A site that mixes nonpolar side chains, exposed backbone and charged groups sets a binder a difficult chemical problem: it must cover the greasy surface without burying polar atoms that have no partner. Our example is a tail specific protease domain-containing protein from an unclassified Acidovorax, with a site spread over helices, strands and loops.

Target sequence: MATNLKTVLIVRDPDQDRYEAVMIGHPGAGFGLIGALVATADMHAKGSRLTEAIDVNKTTLRDRFEKVLAEKLQAQGYTTARLVLPKDVKEEDMLATARKMGVQADAVLCFRLNGGYVAAGPTSDYFPSVGVKVVLSDQLDKELYADTFSYGYTAPQSKAIHFTSDEQYRFSNIDTLISDPQKTRQGLIAGLDVLATQISLDLKRP

Starting design, a helical minibinder of 77 residues: SREGLSREEQRASILAEYDEEERKLILLFKIAEGDPSVTDEEIEEVFGDPDDGSFLQSQYRKISDKMWDLEDELKAL

Computed backbone of the complex, before any changes:
């Protein structure tokens, strides 16, 4: 880790917050074209209901993650700034786009975040699942640090650094997910805070 | 692109792409379930780099968005 860094530009994930409600092994997914359409329509409708329930005049989860990460880095002595990219900037273009926008910093930290709730099967409870990919680059675009993190769900083949989700955030169906949106939102926030804490520890100044 | 094809050919092309997305969705769920028959080579061939902390949700989102785009094209024929 480069020990001389003082300023970090945090480049926010440009994606719109959309909280998926994914059911692994959805019964429709294996029954041809019509079954696949039914499965995606069902999960899309549930994801839309979840997003509406969580997004009641609250700071978005991406804004929350950025703020918490910035605060933790500042507590370690970094000076941070933020940059919001235009919509639809692809992951591979985030650093180059940030450079063209001209904000000066010793290093640039790009992150991408996905979040929502996952049911491990058709009869399983939904649990919170958050993933973050981060890359820190120096002024010459040399990668100083990169990692991928998961909270809640992780694929067996994933190389992501994994954290188990908090057991108190379990919901039997979409209706229970949306009936207590504060608790449902807190389940995702718990994951974001765990991941931001770990990233800040990885970037701890000596 | 589907330009220059008859309506029937355009429909067949759209449905072929939809079938591919369905195949990806089925594979995605096999991966999520830990199906031992799925190899790292198969994952990389279909999804690219498997090293993604939000792999399930990000890949599902891509598949879903594409399926909805294809459905819109089909309705426009």
């Amino acid at each position: 880790m480069a020990t001389n860094l003082k300023t970090v530009l945090i480049v926010r994930d440009p994606d719109q917050d959309r909280y998926e409600a994914v059911m692994i092994g959805h019964p429709g997914a294996g029954f041809g074209l019509i079954g696949a359409l039914v499965a995606t329509a069902d999960m899309h409708a549930k994801g839309s209901r979840l997003t509406e329930a969580i997004d009641v005049n609250k700071t978005t989860l991406r804004d929350r993650f950025e703020k918490v990460l910035a605060e933790k880095l500042q507590a370690q002595g970094y000076t941070t700034a933020r940059l919001v990219l235009p919509k639809d900037v692809k992951e591979e273009d985030m650093l180059a786009t940030a450079r063209k926008m001209g904000v000066q910093a010793d290093a640039v930290l790009c992150f991408r975040l996905n979040g929502g709730y996952v049911a491990a099967g058709p009869t399983s409870d939904y649990f919170p699942s958050v993933g973050v990919k981060v890359v820190l680059s120096d002024q010459l675009d040399k990668e100083l640090y990169a990692d991928t993190f998961s909270y809640g769900y992780t694929a067996p083949q994933s190389k992501a650094i994994h954290f188990t989700s908090d057991e108190q955030y379990r919901f039997s169906n979409i209706d229970t997910l949306i009936s207590d949106p504060q608790k449902t939102r807190q389940g995702l926030i718990a994951g974001l805070d765990v991941l931001a804490t770990q990233i800040s520890l990885d970037l701890k100044r000596p | 692109s589907r330009e220059g094809l008859s309506r029937e050919e355009q429909r067949a092309s759209i449905l072929a792409e939809y079938d591919e997305e369905e195949r990806k969705l089925i594979l995605l769920f096999k991966i999520a379930e830990g199906d031992p028959s799925v190899t790292d080579e198969e994952i990389e061939e279909v999804f690219g780099d498997p090293d993604d902390g939000s792999f399930l949700q990000s890949q599902y989102r891509k598949i879903s968005d594409k399926m909805w785009d294809l459905e819109d094209e089909l309705k426009a024929l």

All structures and binding effects here are computed predictions, not laboratory measurements. Every substitution is in the binder, and each mutant is built from and compared with the incumbent, the best design so far.

## Mutant 1: Y18L and F29H

In binder helix 1, Y18 rests on target L37, and F29 on target A29 and M43. Placed in the starting design, Y18L and F29H leave predicted binding about where it was, and neither is kept.

L18 now meets target L33, while H29 touches target I24, G25 and A29 and hydrogen-bonds to the G25 backbone. Binder M67 also picks up target A36 and L37. Gains and losses may cancel, so we cannot call either substitution neutral on its own.

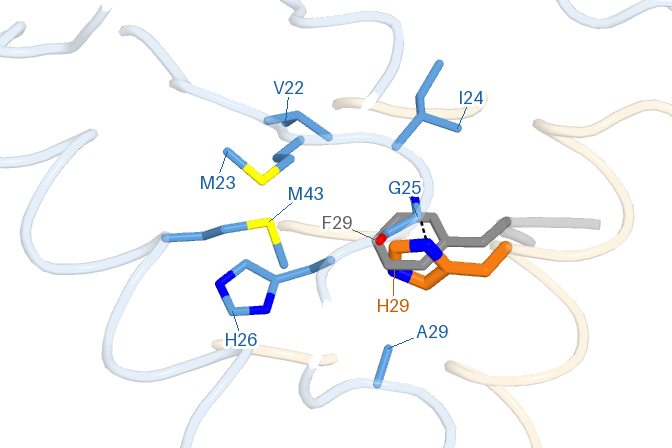
F29H, with the old side chain gray, the new one orange, and target residues including I24, G25, A29 and M43 blue. Each close-up shows one of several predicted models, with close polar atoms joined by dashes; the text follows the consensus of the predictions, so the two can differ.

## Mutant 2: F29V and I31Y

F29V removes the ring lying against target A29 and M43, and I31Y enlarges a helix 1 residue that grazes target P156 and Q157. The predicted effect on binding is detrimental, so the incumbent stands.

The mutant cannot be placed reliably, leaving no new contacts to inspect. Valine may be too short to replace the ring, or tyrosine may suit the target loop poorly.

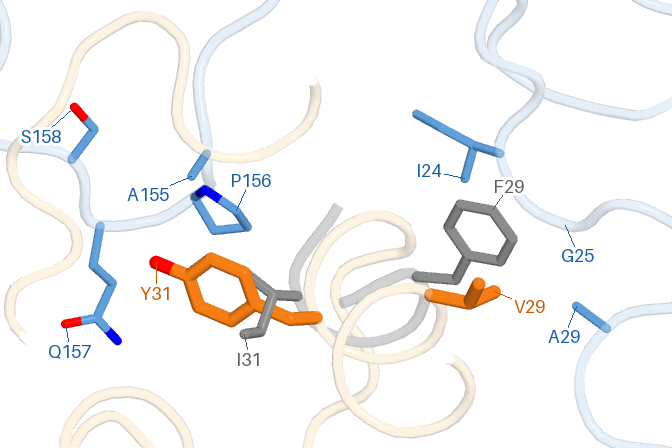
F29V and I31Y, shown with target I24, A29, P156 and Q157.

## Mutant 3: F29R and E33K

Here positive charges replace both F29, the partner of target A29 and M43, and E33, which brushes target I24 and G25 from the same helix. The pair appears detrimental to predicted binding and is dropped.

The bound arrangement is uncertain. Burying arginine against nonpolar groups would plausibly be costly, though the charge reversal at binder position 33 could also contribute.

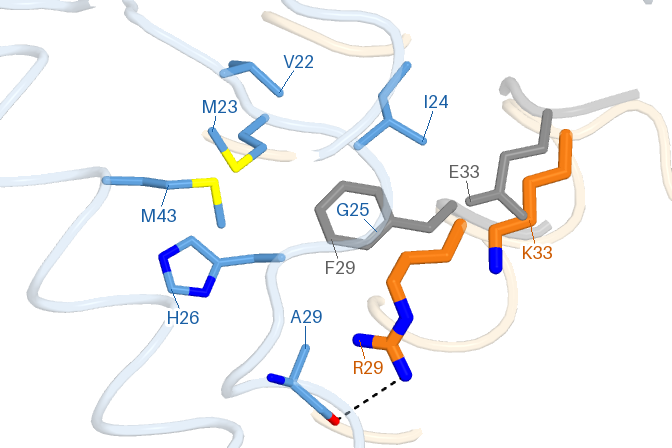
F29R and E33K, shown with target I24, G25, A29 and M43.

## Mutant 4: Y60D and D65M

In binder helix 3, Y60 lies against target E20, V22 and M43 and hydrogen-bonds to the target T40 backbone, while D65 forms a salt bridge with target R18. Introducing Y60D and D65M shifts modelled binding unfavorably, and the incumbent stays.

No dependable complex emerges. Aspartate lacks the ring's surface and might repel target E20, and methionine cannot form a salt bridge. Either change could explain the decline.

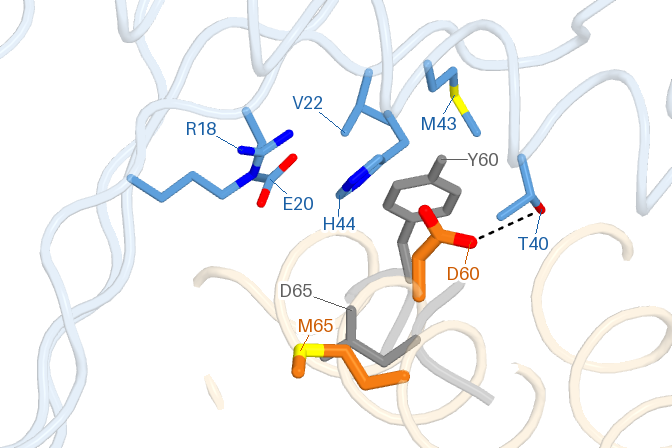
Y60D and D65M, shown with target R18, E20, V22, T40 and M43.

## Mutant 5: F29H and G34F

Histidine again replaces the phenylalanine beside target A29 and M43, now with G34F at a binder loop position that just reaches target P156. The computed effect on binding is detrimental, and both are discarded.

There is no trustworthy structure to read. Since F29H is tolerated alongside Y18L, the loop may need glycine's flexibility, or Y18L may have offset a cost of histidine.

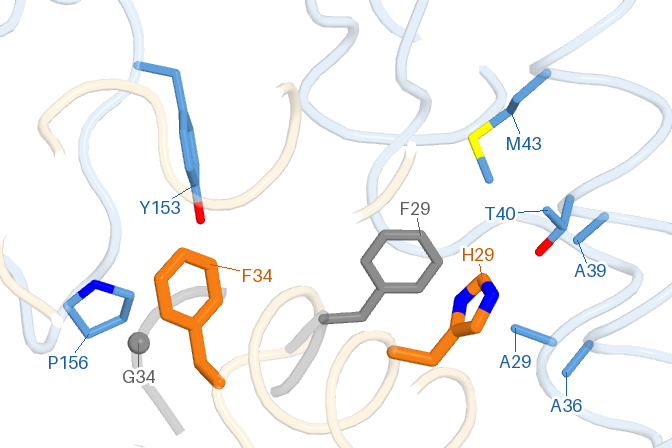
F29H and G34F, shown with target A29, M43, Y153 and P156.

## Mutant 6: Q57I and E71A

Both positions lie in binder helix 3, where Q57 contacts target V118 and E71 skims target L37. Together, Q57I and E71A appear beneficial to predicted binding, and this mutant becomes the incumbent.

I57 keeps target V118 and adds E20 and G116, while A71 has no lasting contact. A branched hydrocarbon probably fits this strand surface better than an amide that must shed water. That points toward I57, although the two substitutions are not separated.

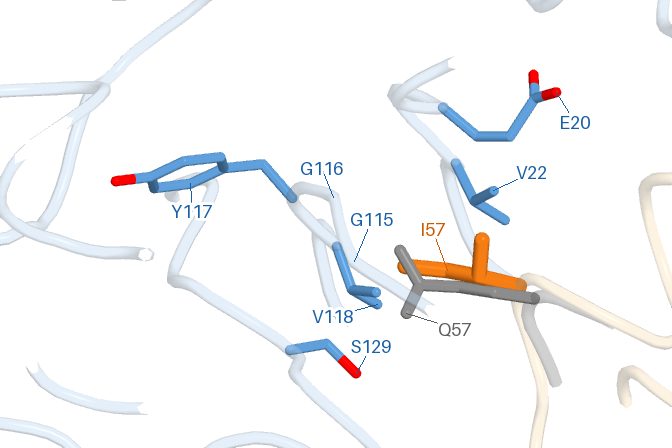
Q57I, shown with target E20, G116 and V118.

## Mutant 7: I57Q and Y60H

I57Q restores glutamine where isoleucine covers target E20, G116 and V118. Y60H shrinks the ring that meets target E20, V22, M43 and the T40 backbone. In the incumbent, they move predicted binding in an unfavorable direction, so I57 and Y60 remain.

The binder's placement is unresolved. Both substitutions reduce nonpolar surface on the same helix face, which may loosen its fit against the target strands.

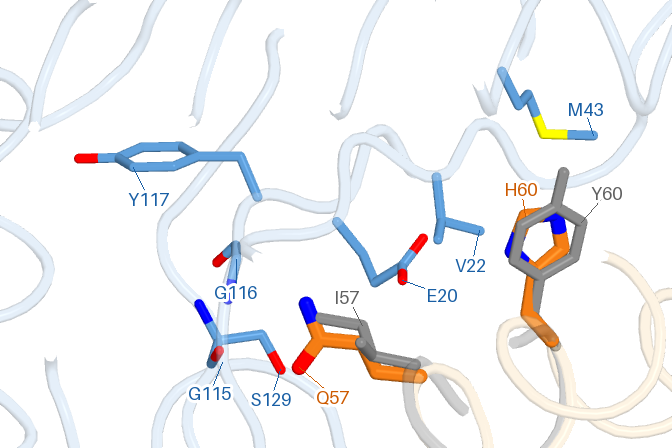
I57Q and Y60H, shown with target E20, V22, M43 and G116.

## Mutant 8: R61F

Binder R61, in helix 3, hydrogen-bonds to the target Q16 backbone and lies against target R18 despite their like charges. The expected effect of R61F on binding is detrimental, and arginine is retained.

The new contacts are unknown, but the decline belongs to this substitution alone. Arginine's hydrogen bonding and compatibility with polar surroundings probably outweigh the repulsion. A nearby like charge is therefore not enough to condemn a residue.

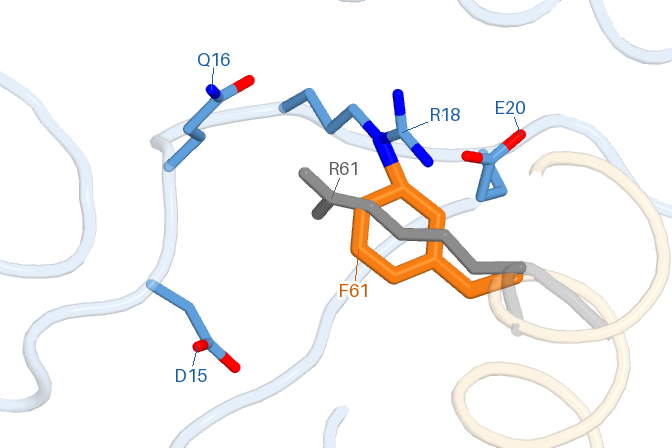
R61F, shown with target D15, Q16, R18 and E20.

## Mutant 9: I31F and D51E

Binder I31 makes glancing contact with target A155 and P156, and D51, in a binder loop, leans on target K159. I31F and D51E together appear largely inconsequential for computed binding and are not carried forward.

F31 settles against target A155, P156 and Q157, and binder S54 gains target N114. E51 exchanges target K159 for a hydrogen bond from its own backbone to target T148. Added contact evidently need not improve a prediction.

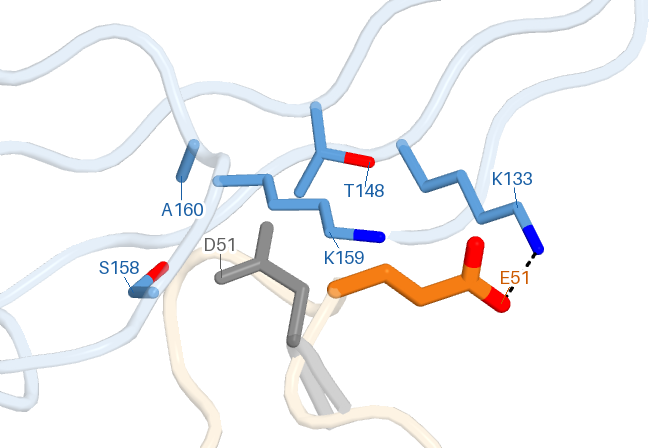
D51E, shown with target T148, S158 and K159.

## Mutant 10: F29Y and L56F

In the incumbent, F29 touches target V22, I24, A29 and M43, while L56 in helix 3 touches target V22, I24, V118 and Y153. Adding F29Y and L56F shifts predicted binding unfavorably, and the mutant is set aside.

No clear binding geometry results. Both side chains grow beside the same target residues, so crowding is plausible, as is a penalty for burying the tyrosine hydroxyl.

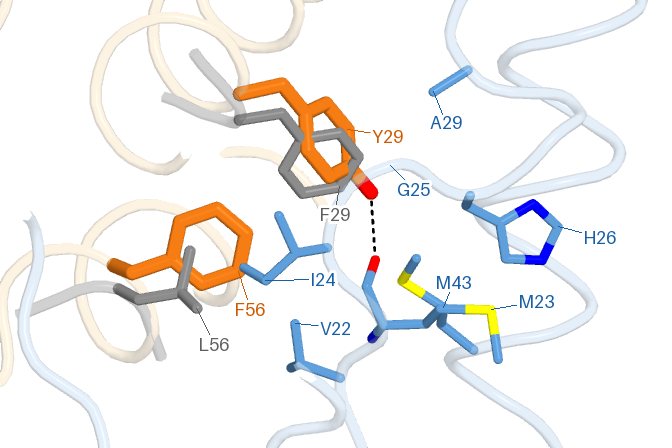
F29Y and L56F, shown with target V22, I24, A29 and M43.

## Mutant 11: S54V and L56N

S54V alters a binder loop residue with no persistent target contact, and L56N puts an amide where leucine meets target V22, I24, V118 and Y153. Their modelled effect on binding is detrimental, leaving the incumbent unchanged.

The complex is too uncertain to interpret. Asparagine may be too polar for this patch, or branched valine may strain the loop.

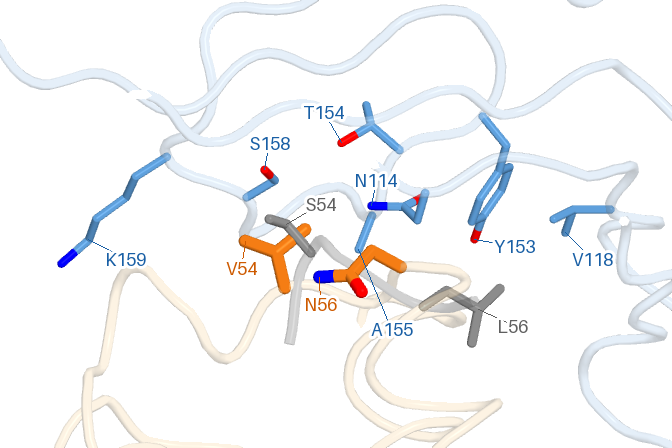
S54V and L56N, shown with target N114, V118 and Y153.

## Mutant 12: L56T and W68L

L56T shortens that same leucine, and W68L replaces a bulky helix 3 ring resting on target A41. The combination appears beneficial to predicted binding and becomes the incumbent.

T56 retains only target Y153, L68 meets target H44, and binder D52 gains a hydrogen bond to target N114. The reduced packing at position 56 does not explain an improvement. Perhaps smaller side chains let the helix and preceding loop seat better, but either substitution could be responsible.

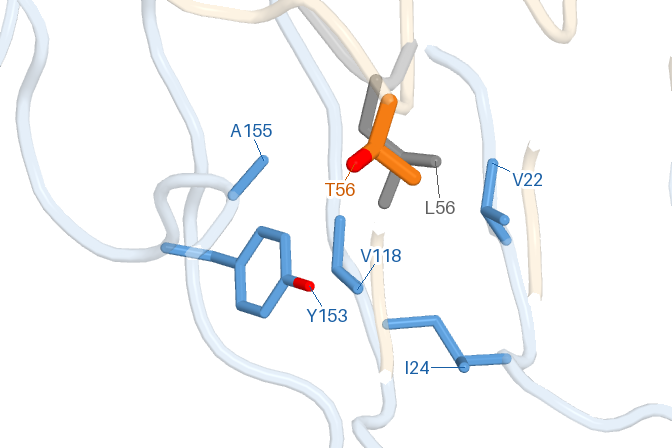
L56T, shown with target V22, I24, V118 and Y153.

## Mutant 13: F29V and E33G

Binder F29 now covers target I24, G25, A29 and M43, and binder E33 also rests on I24. Placed in the incumbent, F29V and E33G make predicted binding far worse, and both are rejected.

No credible placement is found. Trimming both side chains probably uncovers the surface around target I24, and glycine may also destabilize the helix end. Both mutants containing F29V fare worse, though neither isolates it.

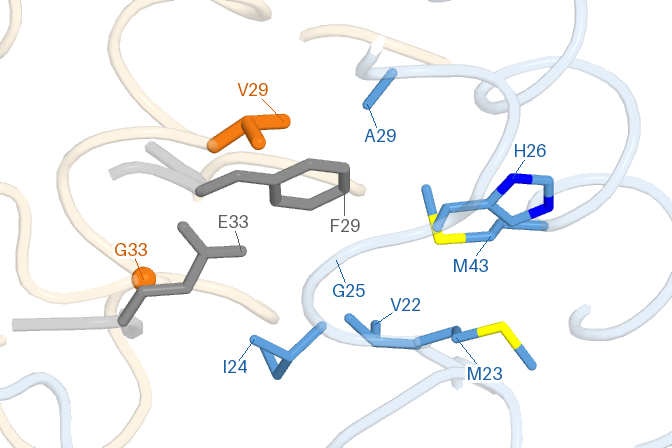
F29V and E33G, shown with target I24, G25, A29 and M43.

## Mutant 14: D19E and S54A

D19 in binder helix 1 scarcely reaches target L33. Binder S54 now contacts target N114 and hydrogen-bonds to target S129. The predicted effect of D19E and S54A on binding is favorable, and both enter the incumbent.

The longer E19 lies against target L33, while A54 keeps N114 but gives up the hydrogen bond. Binder E22, F55 and L68 gain contact with target L33, A155 and A41, respectively. Closer packing across the interface may more than repay the lost bond.

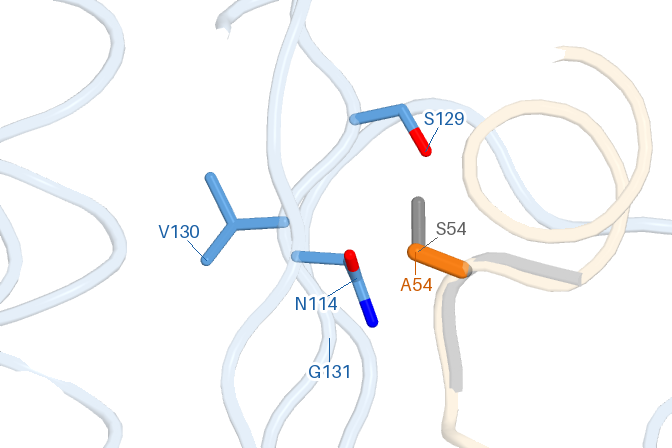
S54A, shown with target N114, S129, V130 and G131.

## Mutant 15: Y18L

Binder Y18 now sits against target L33 and L37 and hydrogen-bonds to their backbone. Y18L alone appears beneficial to computed binding and is carried forward.

L18 touches only target L33. Binder R61 gains a salt bridge with target E20, and binder M67 and L68 gain target L37 and T40, while binder E19 and A71 lose target L33 and L37, respectively. The smaller side chain may let helix 3 settle more favorably. In hindsight, F29H may have masked this benefit in mutant 1, although the background differs.

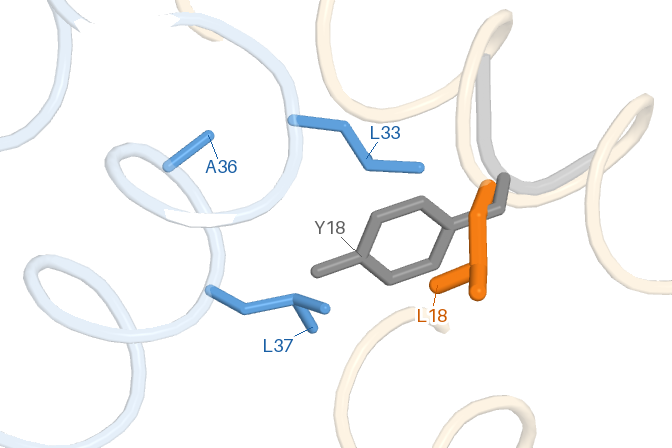
Y18L, shown with target L33, A36 and L37.

## Mutant 16: I26T and S58K

I26 in binder helix 1 lightly brushes target A29, and S58 in helix 3 contacts target N114. In the incumbent, I26T and S58K leave predicted binding essentially unchanged, so neither is adopted.

T26 has no stable contact. K58 keeps target N114 and forms a salt bridge with target E91, but approaches the positive target R112. Binder E22 loses its hydrogen bond to the target L33 backbone, and binder R61 its bridge to target E20. These costs plausibly cancel the new attraction.

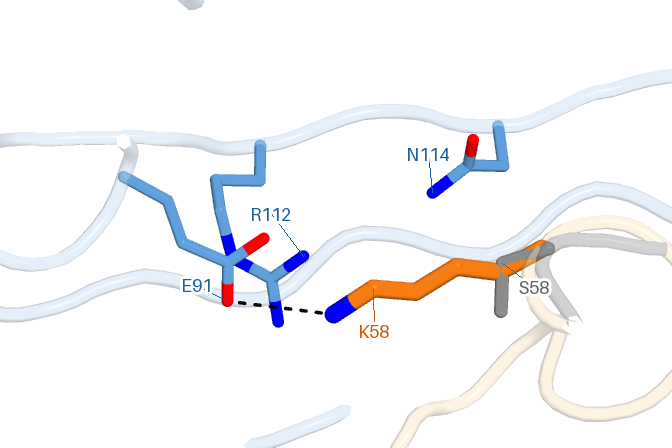
S58K, shown with target E91, R112 and N114.

## The resulting design

The best design overall is mutant 15, carrying Y18L, D19E, S54A, L56T, Q57I, W68L and E71A. Its predicted binding is far better than that of the start, and its interface is modelled with confidence.

Final sequence: SREGLSREEQRASILAELEEEERKLILLFKIAEGDPSVTDEEIEEVFGDPDDGAFTISQYRKISDKMLDLADELKAL

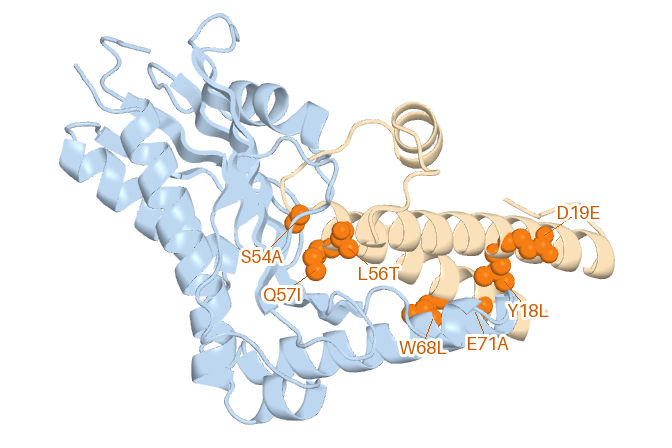
The whole final complex, with the target pale blue, the binder pale orange and side chains that differ from the start as orange spheres.

## What this target wants

The predictions favor a largely nonpolar center: binder F29 against the target stretch around I24 and A29, I57 on the target strand around G116 and V118, and Y60 reaching target V22, M43 and the T40 backbone. Along the target helix from L33 to H44, they favor aliphatic side chains at binder positions 18, 67 and 68, with E22 bonding to the backbone. Compact residues suit binder positions 54 and 56, although that evidence comes from paired substitutions.

Around this center, the predictions favor matched polar groups: binder D51 at the target loop around S158, D52 with target N114, R61 with target Q16 and E20, and D65 with target R18.

They argue most directly against phenylalanine at binder position 61. Less certainly, because other substitutions accompany them, they disfavor small or charged residues at 29, aspartate or histidine at 60, and phenylalanine or asparagine at 56. An extra hydrogen bond or salt bridge is no assurance of better predicted binding, especially if existing contacts are lost in making it.